The target is the alkaline phosphatase synthesis transcriptional regulatory protein PhoP from Lacticaseibacillus paracasei subsp. paracasei Lpp123.

Target sequence: MTPKEFELLLYMAKRANRILSREQLLNAIWNFDYAGETRIVDVHISHLREKIEQDTKNPQYIRTVRGFGYKFEVAKT

Starting nanobody, numbered sequentially along the chain: QVQLQESGGGLVQAGGSLRLSCAASGSIDSDTTMGWYRQAPGKQREFVAISVGETLVVAGSVKGRFTISRDNAKNTVYLQMNSLEPEDTAVYYCNVYEDGIHYWGQGTQVTVSA

All structures and binding outcomes here are computed predictions, not measurements.

The first variant makes the mutation V57->F in CDR2, and it ranks better than the starting nanobody. Valine packs against the target's I52, Y61 and F72. Phenylalanine keeps Y61 and F72 and trades I52 for L9. A few contacts fade elsewhere, including that of the binder's F47 with the target's M1, but the larger ring probably fills this hydrophobic, partly aromatic patch more fully. This becomes the working design.

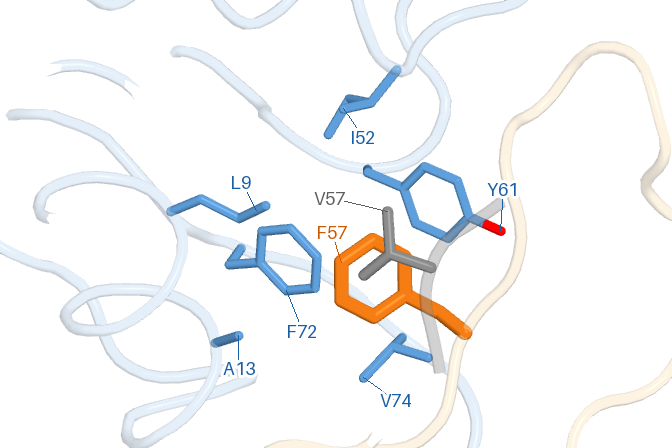
V57->F beside the target's L9, I52, Y61 and F72, with the old side chain gray, the new one orange and target residues blue. The close-ups each come from a single predicted structure, whose polar contacts are dashed; the description keeps to bonds found in a majority of the models.

With L56->V/A59->Y/Y97->V/H102->K, predicted affinity decreases sharply. In the working design, Y97 of CDR3 lies against the target's F6 and L10, and H102 also touches F6, while the two CDR2 positions make little or no contact. The variant has no reliable binding pose. Removing both rings from around F6 is a plausible cause, though the four mutations cannot be separated.

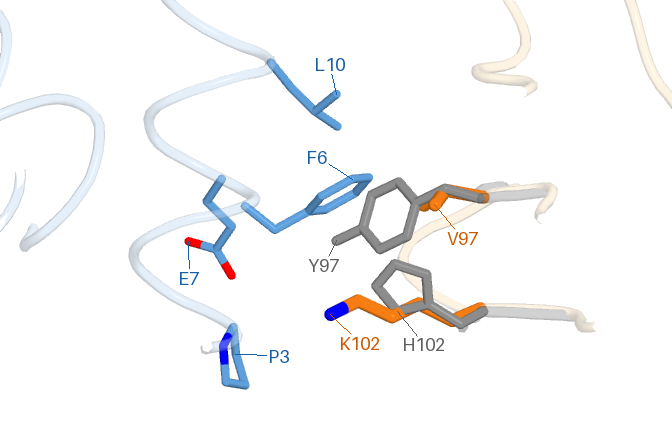
H102->K and Y97->V overlaid on the earlier pose, near the target's F6, E7 and L10.

The combination I50->Q/L56->P/A59->Y/H102->Y also ranks far worse, and the model cannot place it with confidence. The binder's I50 and H102 both rest on the target's F6 beforehand. Glutamine would bring a polar amide to that nonpolar contact, and proline could distort the CDR2 backbone. A59->Y appears in this variant and the last, so it too is a suspect.

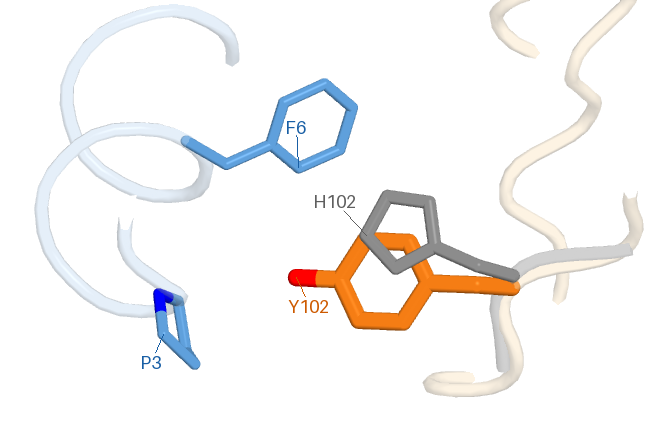
H102->Y overlaid on the earlier pose, near the target's P3 and F6.

On its own, Y97->M is predicted to destabilize the complex greatly. Methionine touches the target's F6 and L10 just as tyrosine does, so the contacts alone do not explain the loss. A reasonable inference is that a flat, rigid ring fits this surface in a way that a flexible chain cannot, even a hydrophobic one.

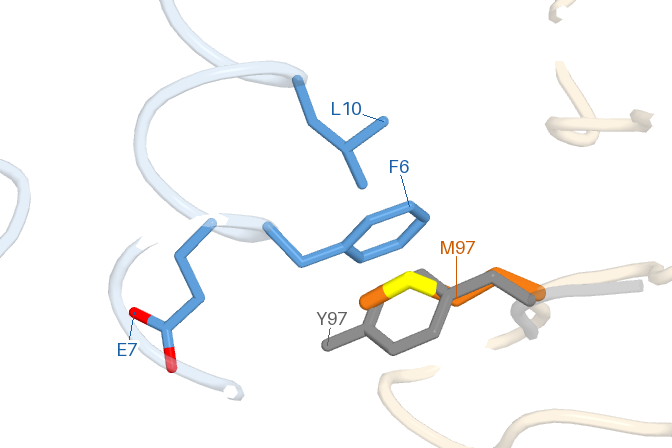
Y97->M with the target's F6, E7 and L10.

F57->W/Y97->L/H102->L is expected to hurt badly, and it yields no dependable pose. Tryptophan may be too bulky for the space F57 occupies among the target's L9, Y61 and F72. However, the leucines also replace both CDR3 rings on the target's F6, and losing Y97 is already costly by itself, so this says little about tryptophan.

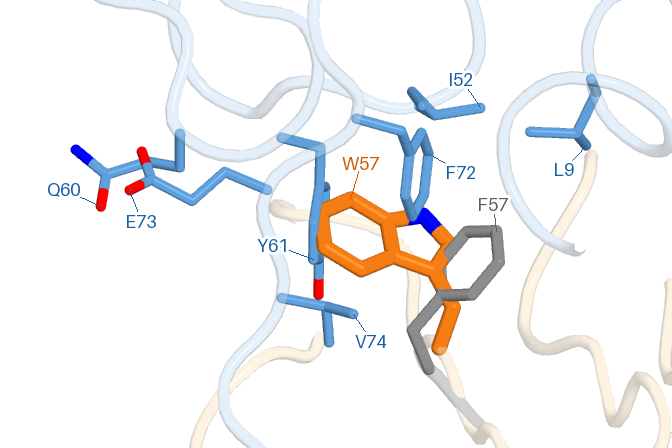
F57->W overlaid on the earlier pose, among target residues including L9, Y61 and F72.

Next comes I50->L/G53->D/G100->Y, and predicted affinity increases. Leucine in CDR2 keeps isoleucine's contact with the target's F6 and also reaches L9. Neither glycine has a consistent partner, whereas D53 now lies against the target's K14 and Y100 against its E7. An acidic side chain is a sensible neighbor for lysine, although the modelled contact is packing rather than a salt bridge. Any of these additions could account for the gain, and all three mutations enter the working design.

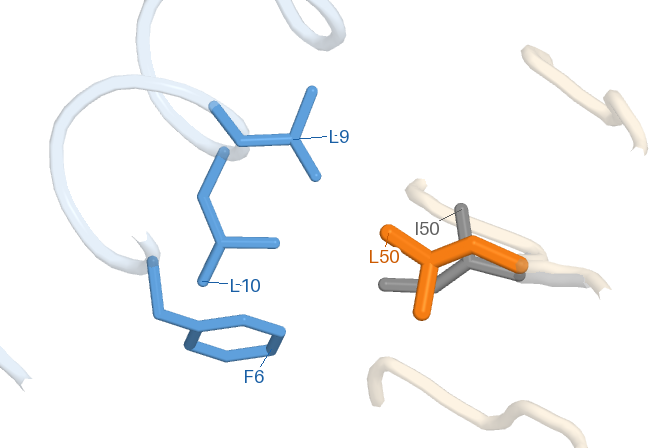
I50->L with the target's F6, L9 and L10.

T33->V, in CDR1, leaves the ranking essentially unchanged. Threonine by now only grazes the target's F6 and L10, while valine packs against L10. Exchanging a hydroxyl for a methyl suits a leucine neighbor, but it brings no clear predicted benefit here, and the working design keeps threonine.

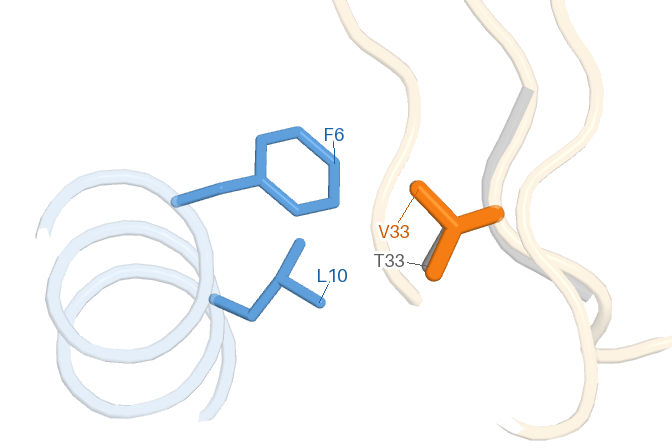
T33->V with the target's F6 and L10.

The same mutation returns within I28->V/T32->M/T33->V/Y100->K, and this variant ranks better. V33 again meets the target's L10. The binder's positions 28 and 32 have no lasting target contact before or after, and K100 gives up the packing that Y100 has with the target's E7. Since V33 alone is neutral, the contacts offer no clear explanation. A change in loop shape, or a distant attraction between lysine and E7, is possible. All four mutations are carried forward, and in this new working design Y97 also packs on the target's E7 and hydrogen bonds to it.

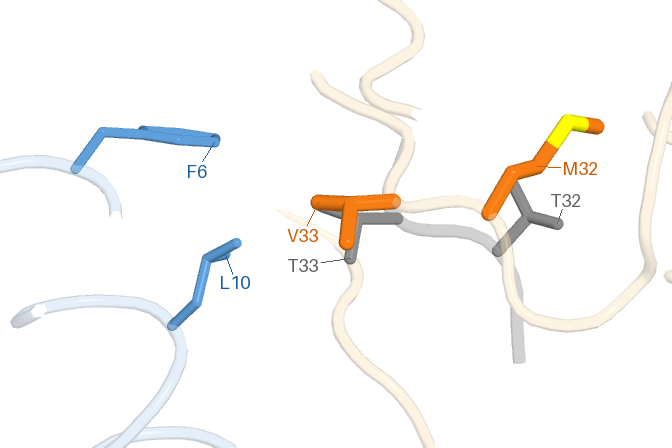
T33->V and T32->M with the target's F6 and L10.

V33->L/T55->K/V58->I/Y97->R is predicted to destabilize the complex severely, leaving no convincing pose. In the working design, T55 of CDR2 hydrogen bonds to the backbone of the target's A13 and packs against A13 and V74, while V58 makes a backbone hydrogen bond to the target's Y61. The variant puts long, charged side chains at 55 and 97, both largely nonpolar sites. Arginine might pair with the target's E7, but it is probably a poor substitute for the ring on F6 and L10.

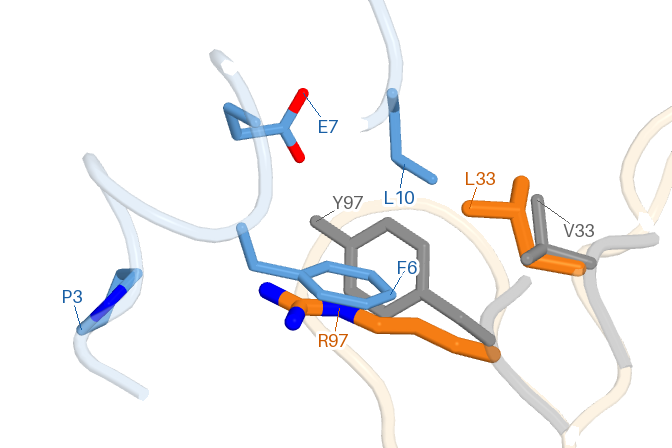
Y97->R and V33->L overlaid on the earlier pose, near the target's F6, E7 and L10.

Predicted affinity decreases steeply for V33->M/L50->V/V58->F/Y97->K, whose placement on the target is also uncertain. A shorter valine at 50 may fall short of the target's F6 and L9, and lysine at 97 removes the aromatic ring. The larger residues at 33 and 58 could crowd their surroundings, but no single mutation can be blamed.

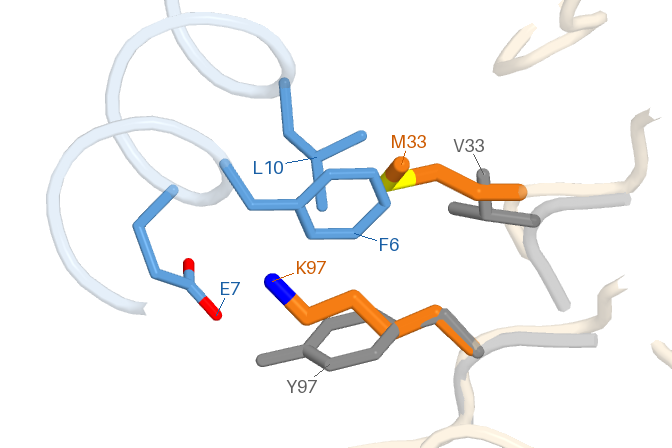
Y97->K and V33->M overlaid on the earlier pose, near the target's F6, E7 and L10.

V58->I by itself ranks far worse, although it adds only one carbon. The backbone hydrogen bond to the target's Y61 survives, and the binder's F57 even gains contact with the target's I52. Elsewhere, the binder's D53, T55 and Y97 lose their packing on the target's K14, A13 and E7, respectively. This suggests that extra bulk at 58 shifts how the nanobody sits. A residue that binds through its backbone can still have a side chain that matters.

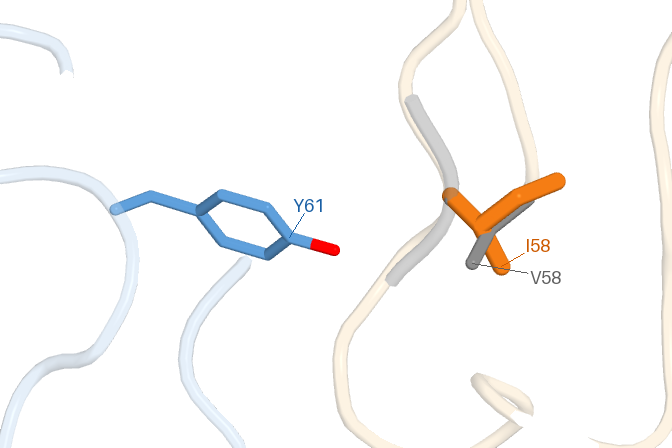
V58->I with the target's Y61.

L50->I/F57->V/E98->Q, which restores two starting residues, is expected to hurt. I50 still reaches the target's F6 and L9, but V57 exchanges the target's L9 for I52, and position 98 has no stable contact as either residue. The binder's F47 regains the target's M1, while D53 leaves the target's K14 and Y97 loses both its packing and its hydrogen bond with E7. The decline fits the earlier preference for phenylalanine at 57, without isolating it.

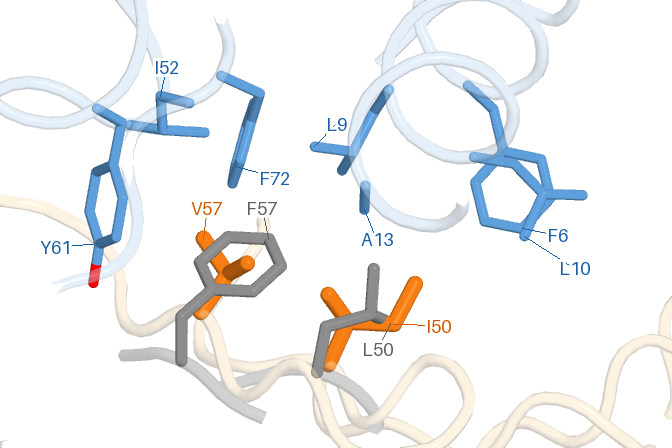
F57->V and L50->I among target residues including F6, L9, I52, Y61 and F72.

The single mutation Y97->Q lowers predicted affinity greatly. Glutamine keeps contact with the target's F6 but loses L10 and E7, including the hydrogen bond. Taken with the methionine variant, this suggests that neither a polar nor a nonpolar flexible chain can replace tyrosine, which offers a broad ring and a hydroxyl together.

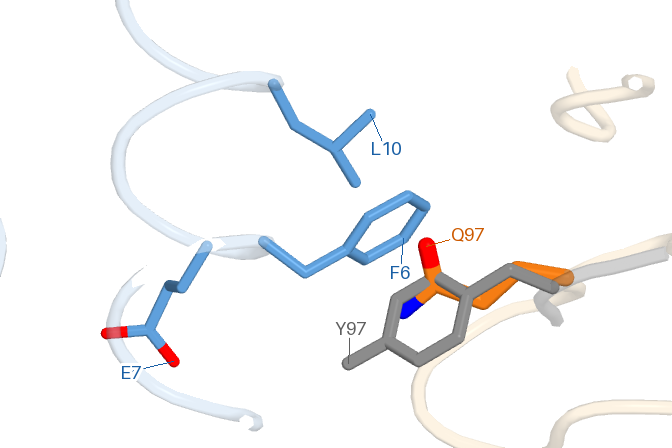
Y97->Q with the target's F6, E7 and L10.

For L50->I/D53->E/F57->V, the ranking is far worse. Neither I50 nor V57 reaches the target's L9, E53 only brushes the target's K14, and Y97 no longer packs on the target's E7. The drop is larger than when the same two reversions accompany E98->Q. That hints that the shorter aspartate fits position 53 better than glutamate despite their equal charge, though D53->E is never tested alone.

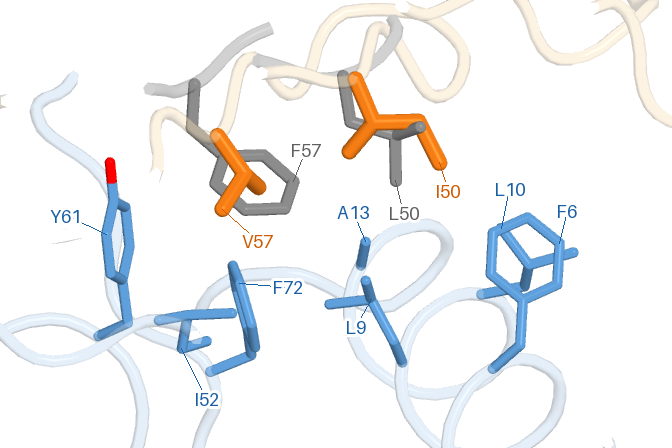
F57->V and L50->I with the target's F6, L9, L10, I52, Y61 and F72.

L50->I/T55->V/F57->V/K100->Y ranks worse than the working design. Valine at 55 keeps the packing on the target's A13 and V74 but lacks a hydroxyl, and the hydrogen bond to A13 disappears. Positions 50 and 57 again lose the target's L9, and Y100 finds no steady partner. The hydrogen bonds from the binder's V58 to the target's Y61 and from Y97 to E7 also go, as does the contact of D53 with K14. The binder's F47 picks up the target's M1 and its G60 forms a backbone bond with the target's K51, apparently too little to compensate.

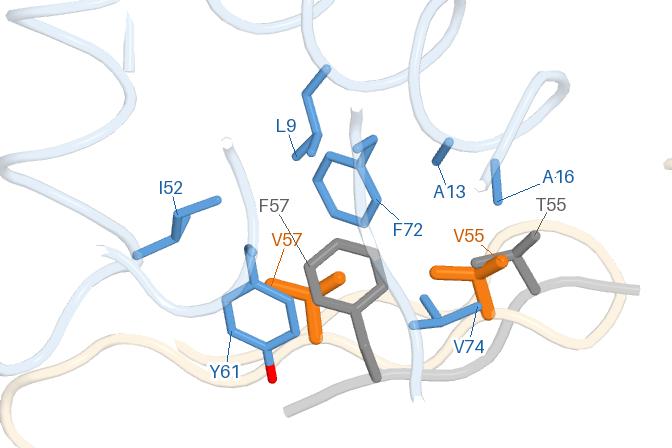
F57->V and T55->V among target residues including L9, A13, Y61, F72 and V74.

The variant F57->N/V58->I/K100->L is expected to hurt a great deal, and no trustworthy pose emerges. Asparagine is small and polar, an unlikely match for the target's L9, Y61 and F72. V58->I is already very damaging alone, so the effect of asparagine cannot be read separately, nor can that of leucine at 100, where lysine has no regular target contact.

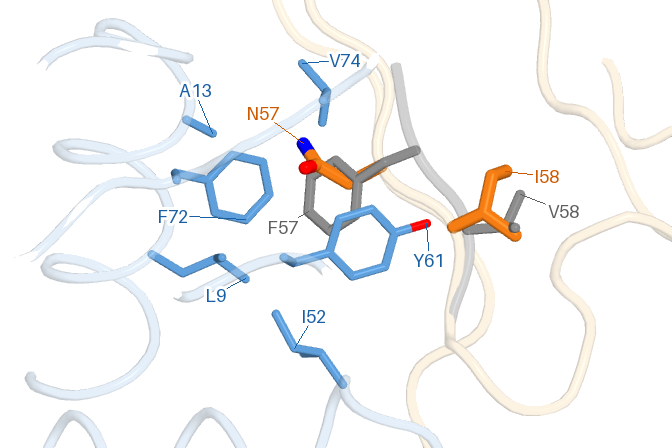
F57->N and V58->I overlaid on the earlier pose, near the target's L9, I52, Y61 and F72.

F57->L/V58->L/A59->V/Y97->A is predicted to destabilize the complex strongly, again without a well-defined pose. Every new residue is hydrophobic, but the variant removes the ring that meets the target's L9, Y61 and F72, along with the one that meets F6, E7 and L10. It also enlarges the sensitive position 58. Shape seems to matter here as well as hydrophobicity.

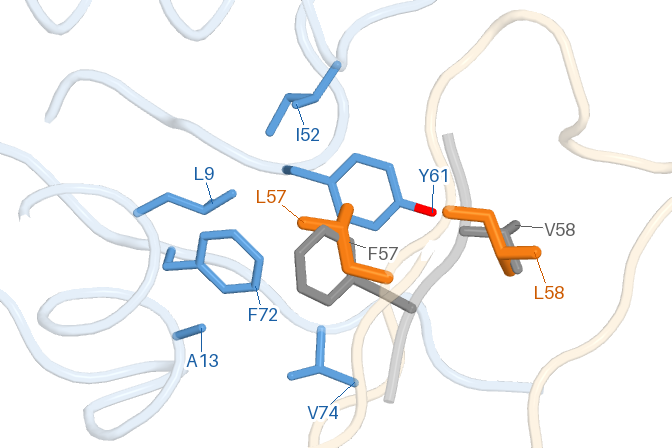
F57->L and V58->L with the target's L9, I52, Y61 and F72.

With L50->M, predicted affinity stays about level. Methionine covers the target's F6 and L9 as leucine does, so this site appears to accept either nonpolar shape. The binder's F47 gains the target's M1, while D53, T55 and Y97 lose packing on the target's K14, A13 and E7. The same losses accompany V58->I, so they cannot by themselves explain that mutation's large penalty. Leucine stays in the working design.

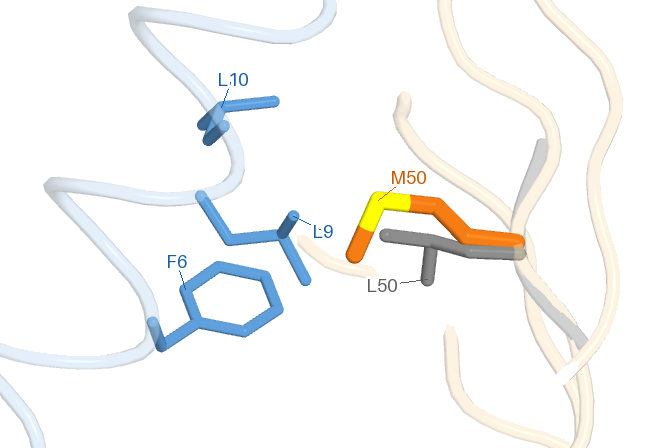
L50->M with the target's F6, L9 and L10.

The best design overall is therefore the working design, which carries I28->V/T32->M/T33->V/I50->L/G53->D/V57->F/G100->K. It ranks far better than the starting nanobody, and its predicted interface is moderately confident.

Final sequence: QVQLQESGGGLVQAGGSLRLSCAASGSVDSDMVMGWYRQAPGKQREFVALSVDETLFVAGSVKGRFTISRDNAKNTVYLQMNSLEPEDTAVYYCNVYEDKIHYWGQGTQVTVSA

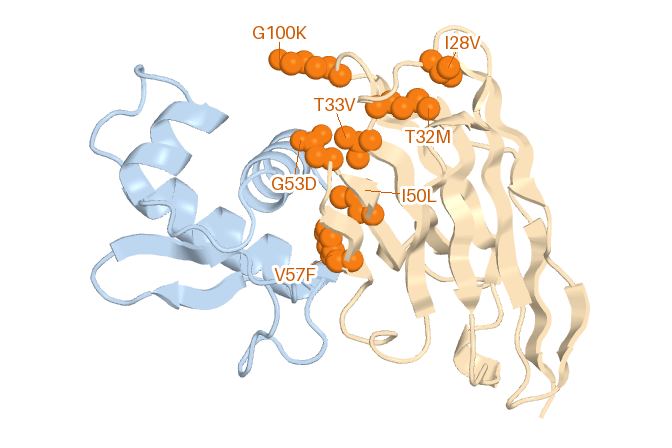
The whole final complex, with the target pale blue, the binder pale orange and side chains that differ from the start as orange spheres.

The predictions favor a binder that covers the target's helical F6, L9 and L10 and the neighboring Y61 and F72 with well-fitted hydrophobic side chains. The clearest preferences are for tyrosine at binder position 97, which packs on F6 and L10 and hydrogen bonds to E7, and phenylalanine at 57, which spans L9, Y61 and F72. Leucine or methionine suits 50, and valine or threonine suits 33. The binder's H102 on the target's F6, V52 on L10, A13 and K14, and F47 on I52 complete the packing, though none is tested alone.

Around that core, the predictions favor keeping valine at 58, whose backbone bonds to the target's Y61, and the final model adds a backbone bond from the binder's G60 to the target's I52. With less certainty, they favor threonine at 55 for its hydrogen bond to the target's A13 and aspartate at 53 beside the target's K14. They argue against replacing the tyrosine at 97, shrinking 57 or adding bulk at 58, and they give no support to polar or charged side chains on the hydrophobic patch.